Interviewer: The target is tRNA (pseudouridine(54)-N(1))-methyltransferase from Thermofilum sp.

Target sequence: MKRRFVVVAASLEELASQAPLAARCVSTALMISHGLRRDTDLVLAVLNGPSIHFITSKLRSVAPDEASLLGVLRKALRACLELGRLPKTVHSGVAVNLHTIEHYTAGFPLKFLCSALGVEPRSVLLRAREPVVFIVPLSGSFSDGRRWGAVELKFPIDRLWPDQVISLINITLDRWSGCGDL

Starting binder sequence: NFARIFIAINRLLEAYADAFISGDSERAEEVLDKIVYILDLIQNATDPEEREEIARLAEEIAEELENR

The two are predicted to dock like this:
Amino acid sequence: MKRRFVVVAASLEELASQAPLAARCVSTALMISHGLRRDTDLVLAVLNGPSIHFITSKLRSVAPDEASLLGVLRKALRACLELGRLPKTVHSGVAVNLHTIEHYTAGFPLKFLCSALGVEPRSVLLRAREPVVFIVPLSGSFSDGRRWGAVELKFPIDRLWPDQVISLINITLDRWSGCGDL
Amino acid sequence: NFARIFIAINRLLEAYADAFISGDSERAEEVLDKIVYILDLIQNATDPEEREEIARLAEEIAEELENR
């Protein structure tokens, strides 16, 4: 089952100022004790701006820790300053481009925006057997997930950091997959 | 650094997911409150001794909740 996280920053300045947190979102989404989640990728998307796509099947030469990912991320952030030279691959499996959030959600039959006020995830995620995309705010919240074709799912985004929301989603889906396969 | 603290928080996120999956809303909220409490302590920590105390506390909280 294909799983995508789209982490949305309101601006490039916000993404750059929160680069360590964004790197934790990448590592939390993609890394397990002995490798990478093969069916998972992650996009750091700037609202009305550039996007950084971490393509797990192509990721090479990156240690599974925040410091290694932060270096690659900062290289990608520098590339975001030169919009006329995009698209650009800054590292194996790390592509910087001008694709929209809608572009990254369009191919997924299940589209969710993580929100403090959405529908209860348990009733929806028990049946999540199809490719799924989760839109996760880097900070704050977005009130109009429907513009991205997304249903709002209730997660404690007002109480947890975005990497912890991603962790919760991964843990929940992994366990429900096991339950569904029994 | 914060490695021990975040390991303990991940243990609590697992407990939260378990309570969430089983529909135990009361336990899910209890676990979430403990996670938020630890996060607030991290934000206010200023030196290595405070971080060590937070790590020990987070580990104790995680152990207690896993045993219930």

Every structure and every change in binding discussed here is a computed prediction rather than a measurement.

The first round makes F6→W, E14→Q, A17→Y and Q43→W in the binder. F6 rests on the target's W161, which Q43 grazes; E14 and A17 touch target I171, and E14 forms a salt bridge with target R175. What happens?

Designer: Predicted affinity decreases sharply, and the binder can no longer be placed reliably. Tyrosine may be too large for the alanine's space, but no single mutation can be blamed.

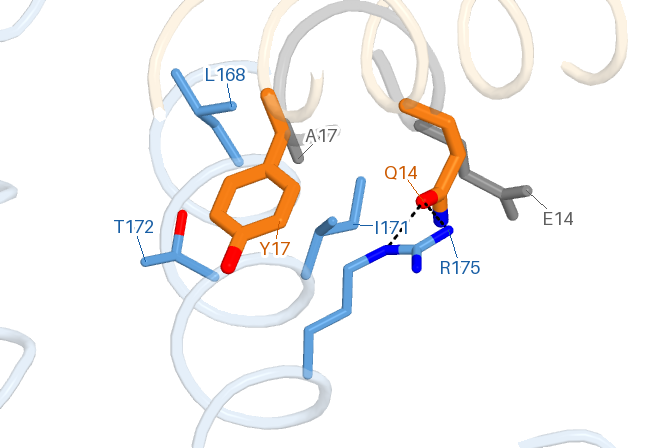
Binder mutations A17→Y and E14→Q near target L168, I171, T172 and R175, with old side chains gray, new ones orange and target residues blue. The close-ups each come from a single predicted structure, whose polar contacts are dashed; the text goes by what most predictions agree on, which may be fewer bonds.

Interviewer: Binder N10, on the first helix, hydrogen-bonds to target S167. What about N10→Q?

Designer: Predicted binding is essentially unchanged. Glutamine makes the same bond, so either amide seems able to reach. The starting design remains the running best.

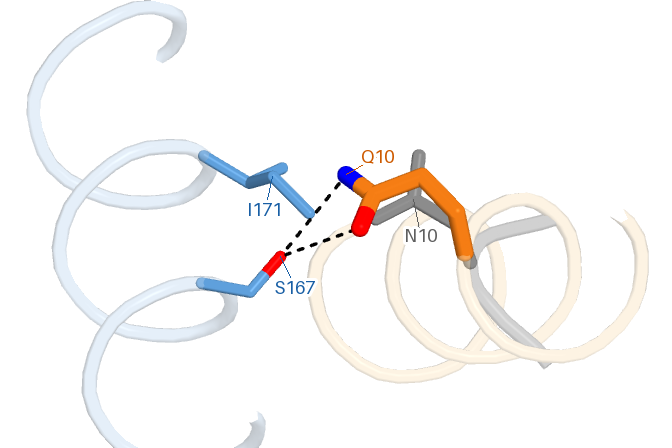
N10→Q beside target S167 and I171.

Interviewer: Next come Y16→D, I21→A, V36→L and L39→Y. Y16 touches target L168, and I21 meets target R122, T172, R175 and W176. On the second helix, V36 touches target R159, and L39 meets target L160, W161 and Q164.

Designer: The combination is predicted to be highly damaging, and no dependable complex emerges. Removing hydrophobic bulk at 16 and 21 is a plausible cause, though the other mutations may contribute.

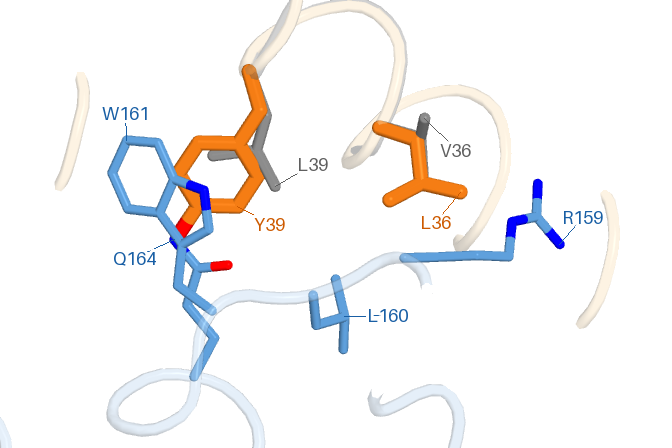
L39→Y and V36→L, laid onto the earlier design's pose, near target R159, L160, W161 and Q164.

Interviewer: How about L13→F, D18→N, G23→A and D33→E? L13 lies against target Q164, and loop residue G23 brushes target R122. D18 and D33 form salt bridges with target R175 and R159, respectively.

Designer: This is a much poorer predicted binder, with no trustworthy placement. Crowding at 13 could be responsible, but the four effects cannot be separated.

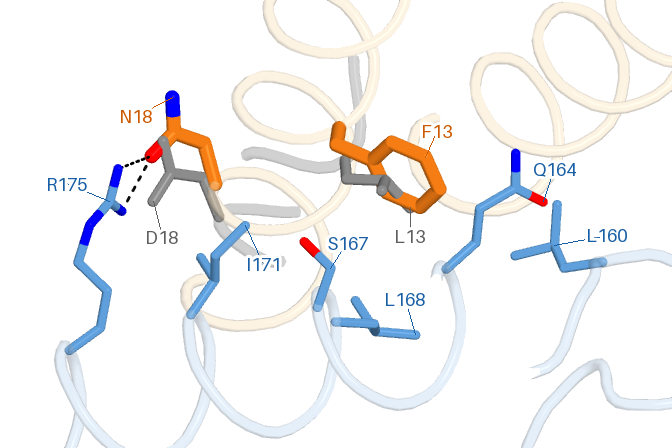
L13→F and D18→N among target L160, Q164, L168, I171 and R175.

Interviewer: Binder L32 sits against the target's loop residues P156, R159 and L160. What does L32→F do?

Designer: Predicted binding is greatly reduced, and the binder's position becomes uncertain. Both side chains are hydrophobic, which suggests that the loop cannot accommodate the larger, rigid ring.

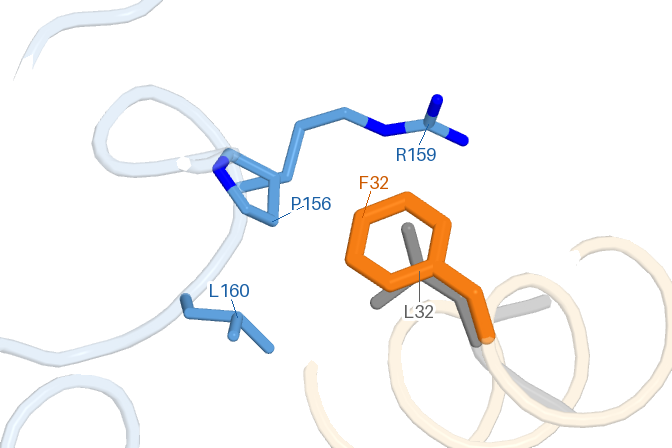
L32→F beside target P156, R159 and L160.

Interviewer: And E14→A? The glutamate touches target I171 and pairs with target R175, to which its backbone also hydrogen-bonds.

Designer: The mutation is predicted to be neutral. Only the backbone bond survives, so the side chain's contacts apparently add little.

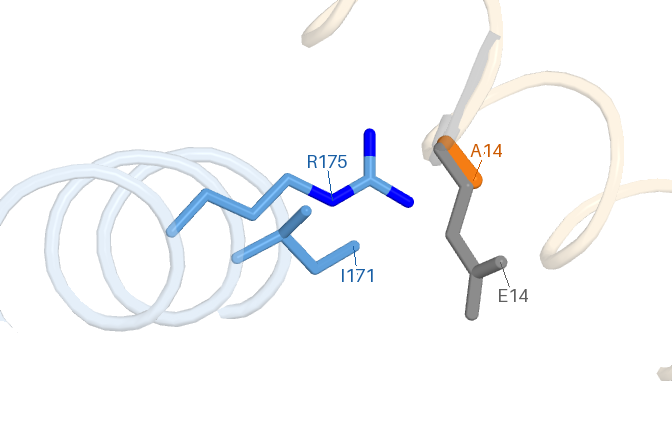
E14→A beside target I171 and R175.

Interviewer: D18→M replaces the binder's other salt bridge partner for target R175.

Designer: Predicted affinity stays about level. Methionine lies against the arginine, while binder E14 loses its backbone bond. Nonpolar contact may compensate for the missing charge pair.

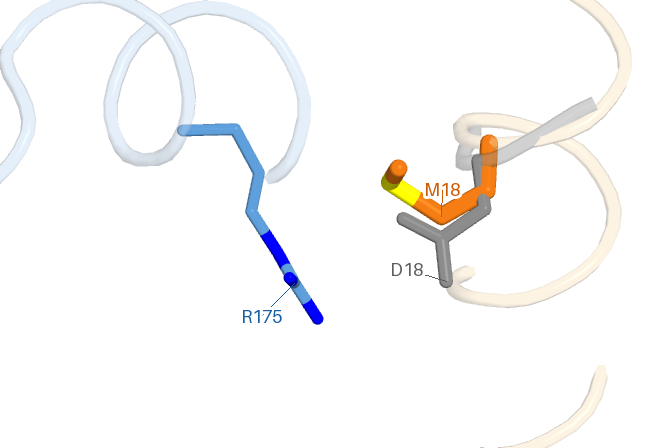
D18→M beside target R175.

Interviewer: R68→Q changes the binder's terminal residue, which has no lasting contact with the target.

Designer: Predicted binding is about the same. Glutamine makes no lasting contact either, as expected away from the interface.

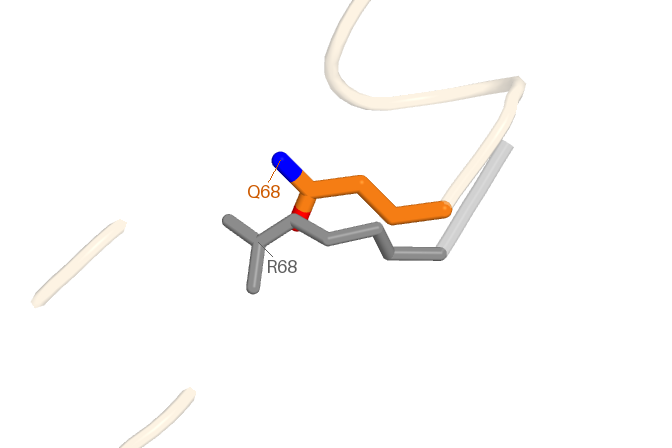
R68→Q, with no target residue close enough to draw.

Interviewer: What about L39→Y alone, replacing the leucine against target L160, W161 and Q164?

Designer: Predicted affinity decreases. Tyrosine still touches W161 and Q164 and adds a hydrogen bond to Q164, but loses L160. The new bond probably cannot make up for the ring's awkward fit.

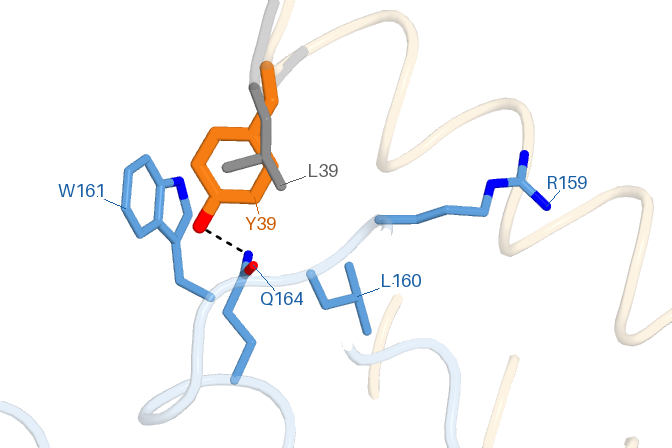
L39→Y near target R159, L160, W161 and Q164.

Interviewer: L13→A shortens the binder leucine resting on target Q164. How does that fare?

Designer: It is predicted to be strongly deleterious, leaving no reliable bound arrangement. A lone methyl group likely provides too little hydrophobic surface here.

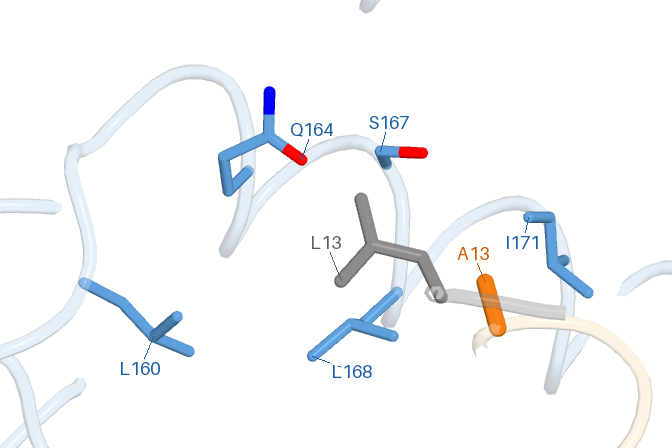
L13→A among target L160, Q164, S167, L168 and I171.

Interviewer: Binder A17 touches target I171. What follows from A17→G?

Designer: Predicted binding is reduced. Glycine only skims target L168 and I171, and binder I21 loses contact with target T172. The missing methyl may leave a gap, and glycine also tends to destabilize helices.

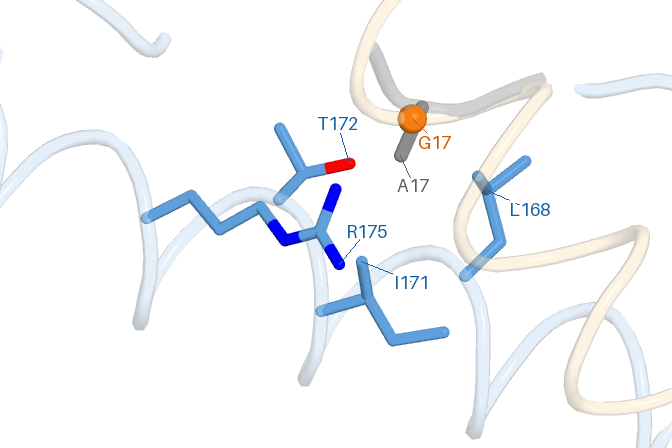
A17→G near target L168, I171, T172 and R175.

Interviewer: And A17→S, at that same contact with target I171?

Designer: It is predicted to be tolerated, without a gain. Serine hydrogen-bonds to target T172, perhaps offsetting the lost nonpolar contact. The running best is still the starting design.

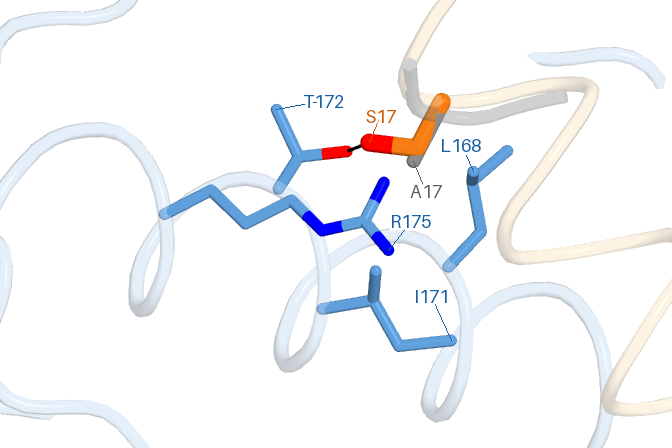
A17→S near target L168, I171, T172 and R175.

Interviewer: L39→N puts a small amide where leucine meets target L160, W161 and Q164. What is the result?

Designer: Predicted affinity increases greatly, and this becomes the running best. Asparagine gives up L160, keeps W161 and hydrogen-bonds to Q164. New contacts also appear between binder F6 and target R24, binder I9 and target Q164, and binder I42 and target W161. Tyrosine bonds to Q164 too, so the advantage probably lies in doing so with a compact side chain that lets the binder settle better.

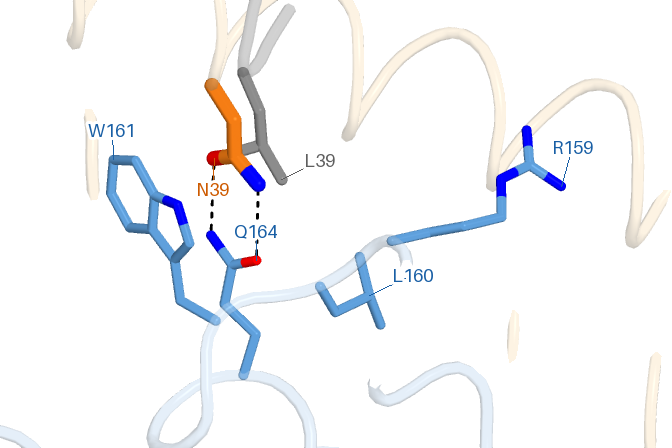
L39→N near target R159, L160, W161 and Q164.

Interviewer: On that design come A17→L, D33→E, N39→S and Q43→D. Beforehand, A17 touches target I171, D33 pairs with target R159, N39 engages target W161 and Q164, and Q43 grazes that tryptophan.

Designer: The variant is a poorer predicted binder and is dropped. Serine retains both of the asparagine's contacts and D43 rests on target W161, but E33 hardly reaches target R159. L17 meets target T172 and R175, while binder F20 loses T172 and binder I21 loses target R175 and W176. The leucine may be displacing its neighbors, though its effect is not isolated.

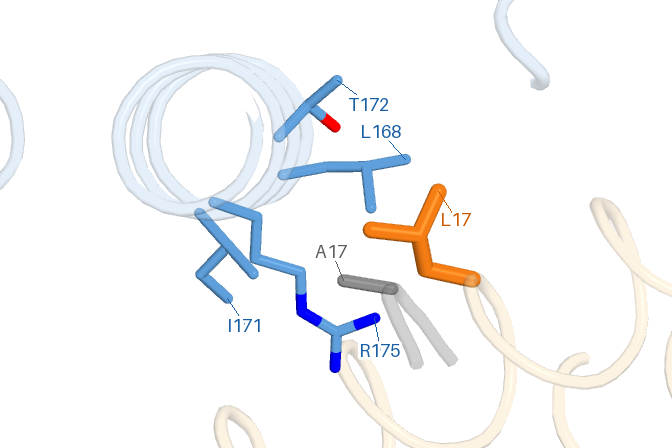
A17→L near target L168, I171, T172 and R175.

Interviewer: Next are N10→Q, L13→V, V36→A and I42→V. The old residues contact target S167, Q164, R159 and W161, respectively.

Designer: Predicted binding is improved, and all four join N39 in the running best. Each keeps its partner. Binder F20 trades target T172 for L125 and L168, binder I21 gains target I171, and binder E14 loses its bonds to target R175. Three smaller side chains may let the helices seat more snugly, but the credit belongs to the set.

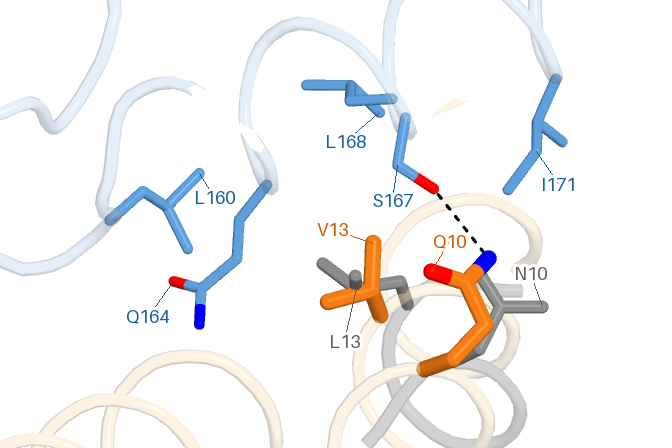
L13→V and N10→Q among target L160, Q164, S167, L168 and I171.

Interviewer: Binder Q43 now has no persistent target contact. What does Q43→E do?

Designer: It is predicted to be neutral, and is not kept. Glutamate touches and hydrogen-bonds to target W161, which binder I9 now reaches too. The contacts do not explain why no gain follows.

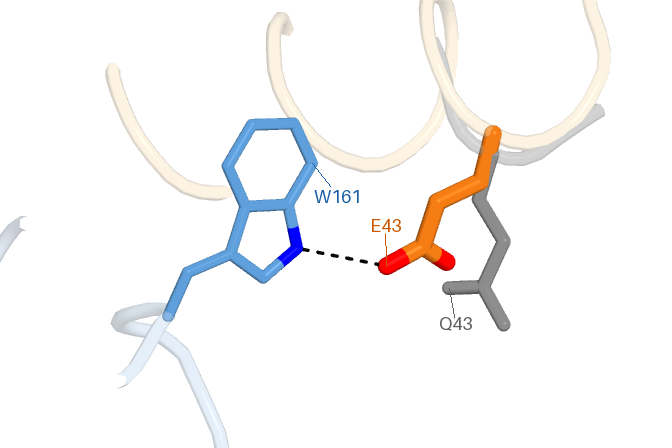
Q43→E beside target W161.

Interviewer: In the running best, binder N39 touches target W161 and hydrogen-bonds to target Q164 and the backbone of target R159. What about N39→I?

Designer: Predicted affinity decreases steeply. Isoleucine keeps only the W161 contact. Its side chain cannot form hydrogen bonds, which supports the idea that this site favors a compact polar group.

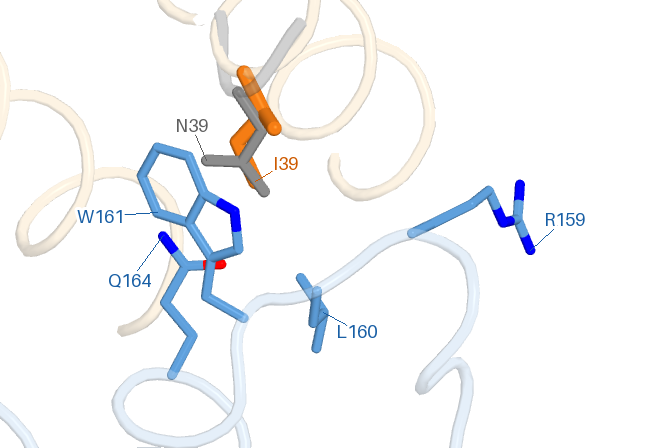
N39→I near target R159, L160, W161 and Q164.

Interviewer: Then V13→I, E29→Q, A36→V and N39→S. V13 touches target Q164, E29 forms a salt bridge with target R159, A36 lies against that arginine, and N39 has the contacts just described.

Designer: Together they are predicted to be severely damaging. I13 additionally reaches target S167 and L168, and V36 keeps target R159, but Q29 loses the salt bridge and S39 lacks the backbone bond. Binder F6, F20 and I21 lose target R24, L168 and I171, respectively. Weaker anchoring at R159 and added bulk could both matter.

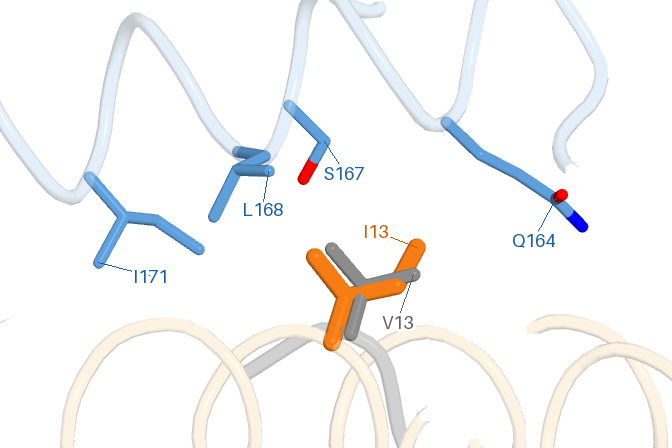
V13→I near target Q164, S167, L168 and I171.

Interviewer: Which design is best overall?

Designer: The one carrying N10→Q, L13→V, V36→A, L39→N and I42→V. It is a far better predicted binder than the start, with a confidently modelled interface.

Final sequence: NFARIFIAIQRLVEAYADAFISGDSERAEEVLDKIAYINDLVQNATDPEEREEIARLAEEIAEELENR

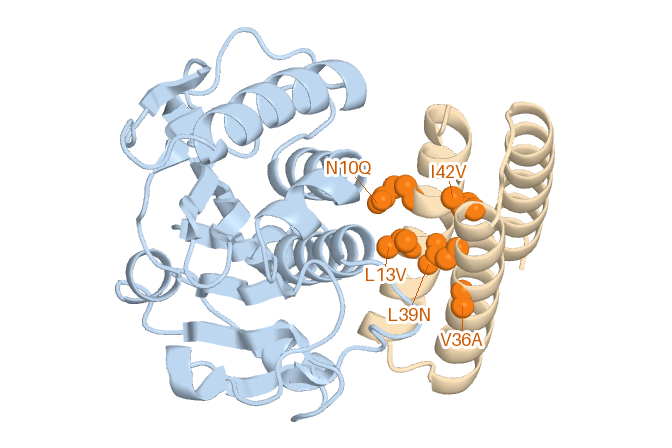
The whole final complex, with the target pale blue, the binder pale orange and side chains that differ from the start as orange spheres.

Interviewer: So what does this target want from a binder?

Designer: Most clearly, the predictions favor asparagine at binder position 39, lying against target W161 and bonding to target Q164 and the R159 backbone. Around it, binder L32, I35, A36 and V42 cover the target's loop with aliphatic side chains, while binder E29 and D33 pair with R159, although neither acid is tested alone.

On the binder's first helix, they favor a medium aliphatic residue such as valine or leucine at 13, alanine or serine at 17, and either amide at 10 for target S167. Binder Y16, F20 and I21 supply hydrophobic contact with the target's helices. The acids at binder positions 14 and 18 each appear dispensable on their own.

The predictions argue against phenylalanine at 32, alanine at 13, glycine at 17, and tyrosine or isoleucine at 39. Large residues at 17 are also suspect, though they appear only alongside other mutations.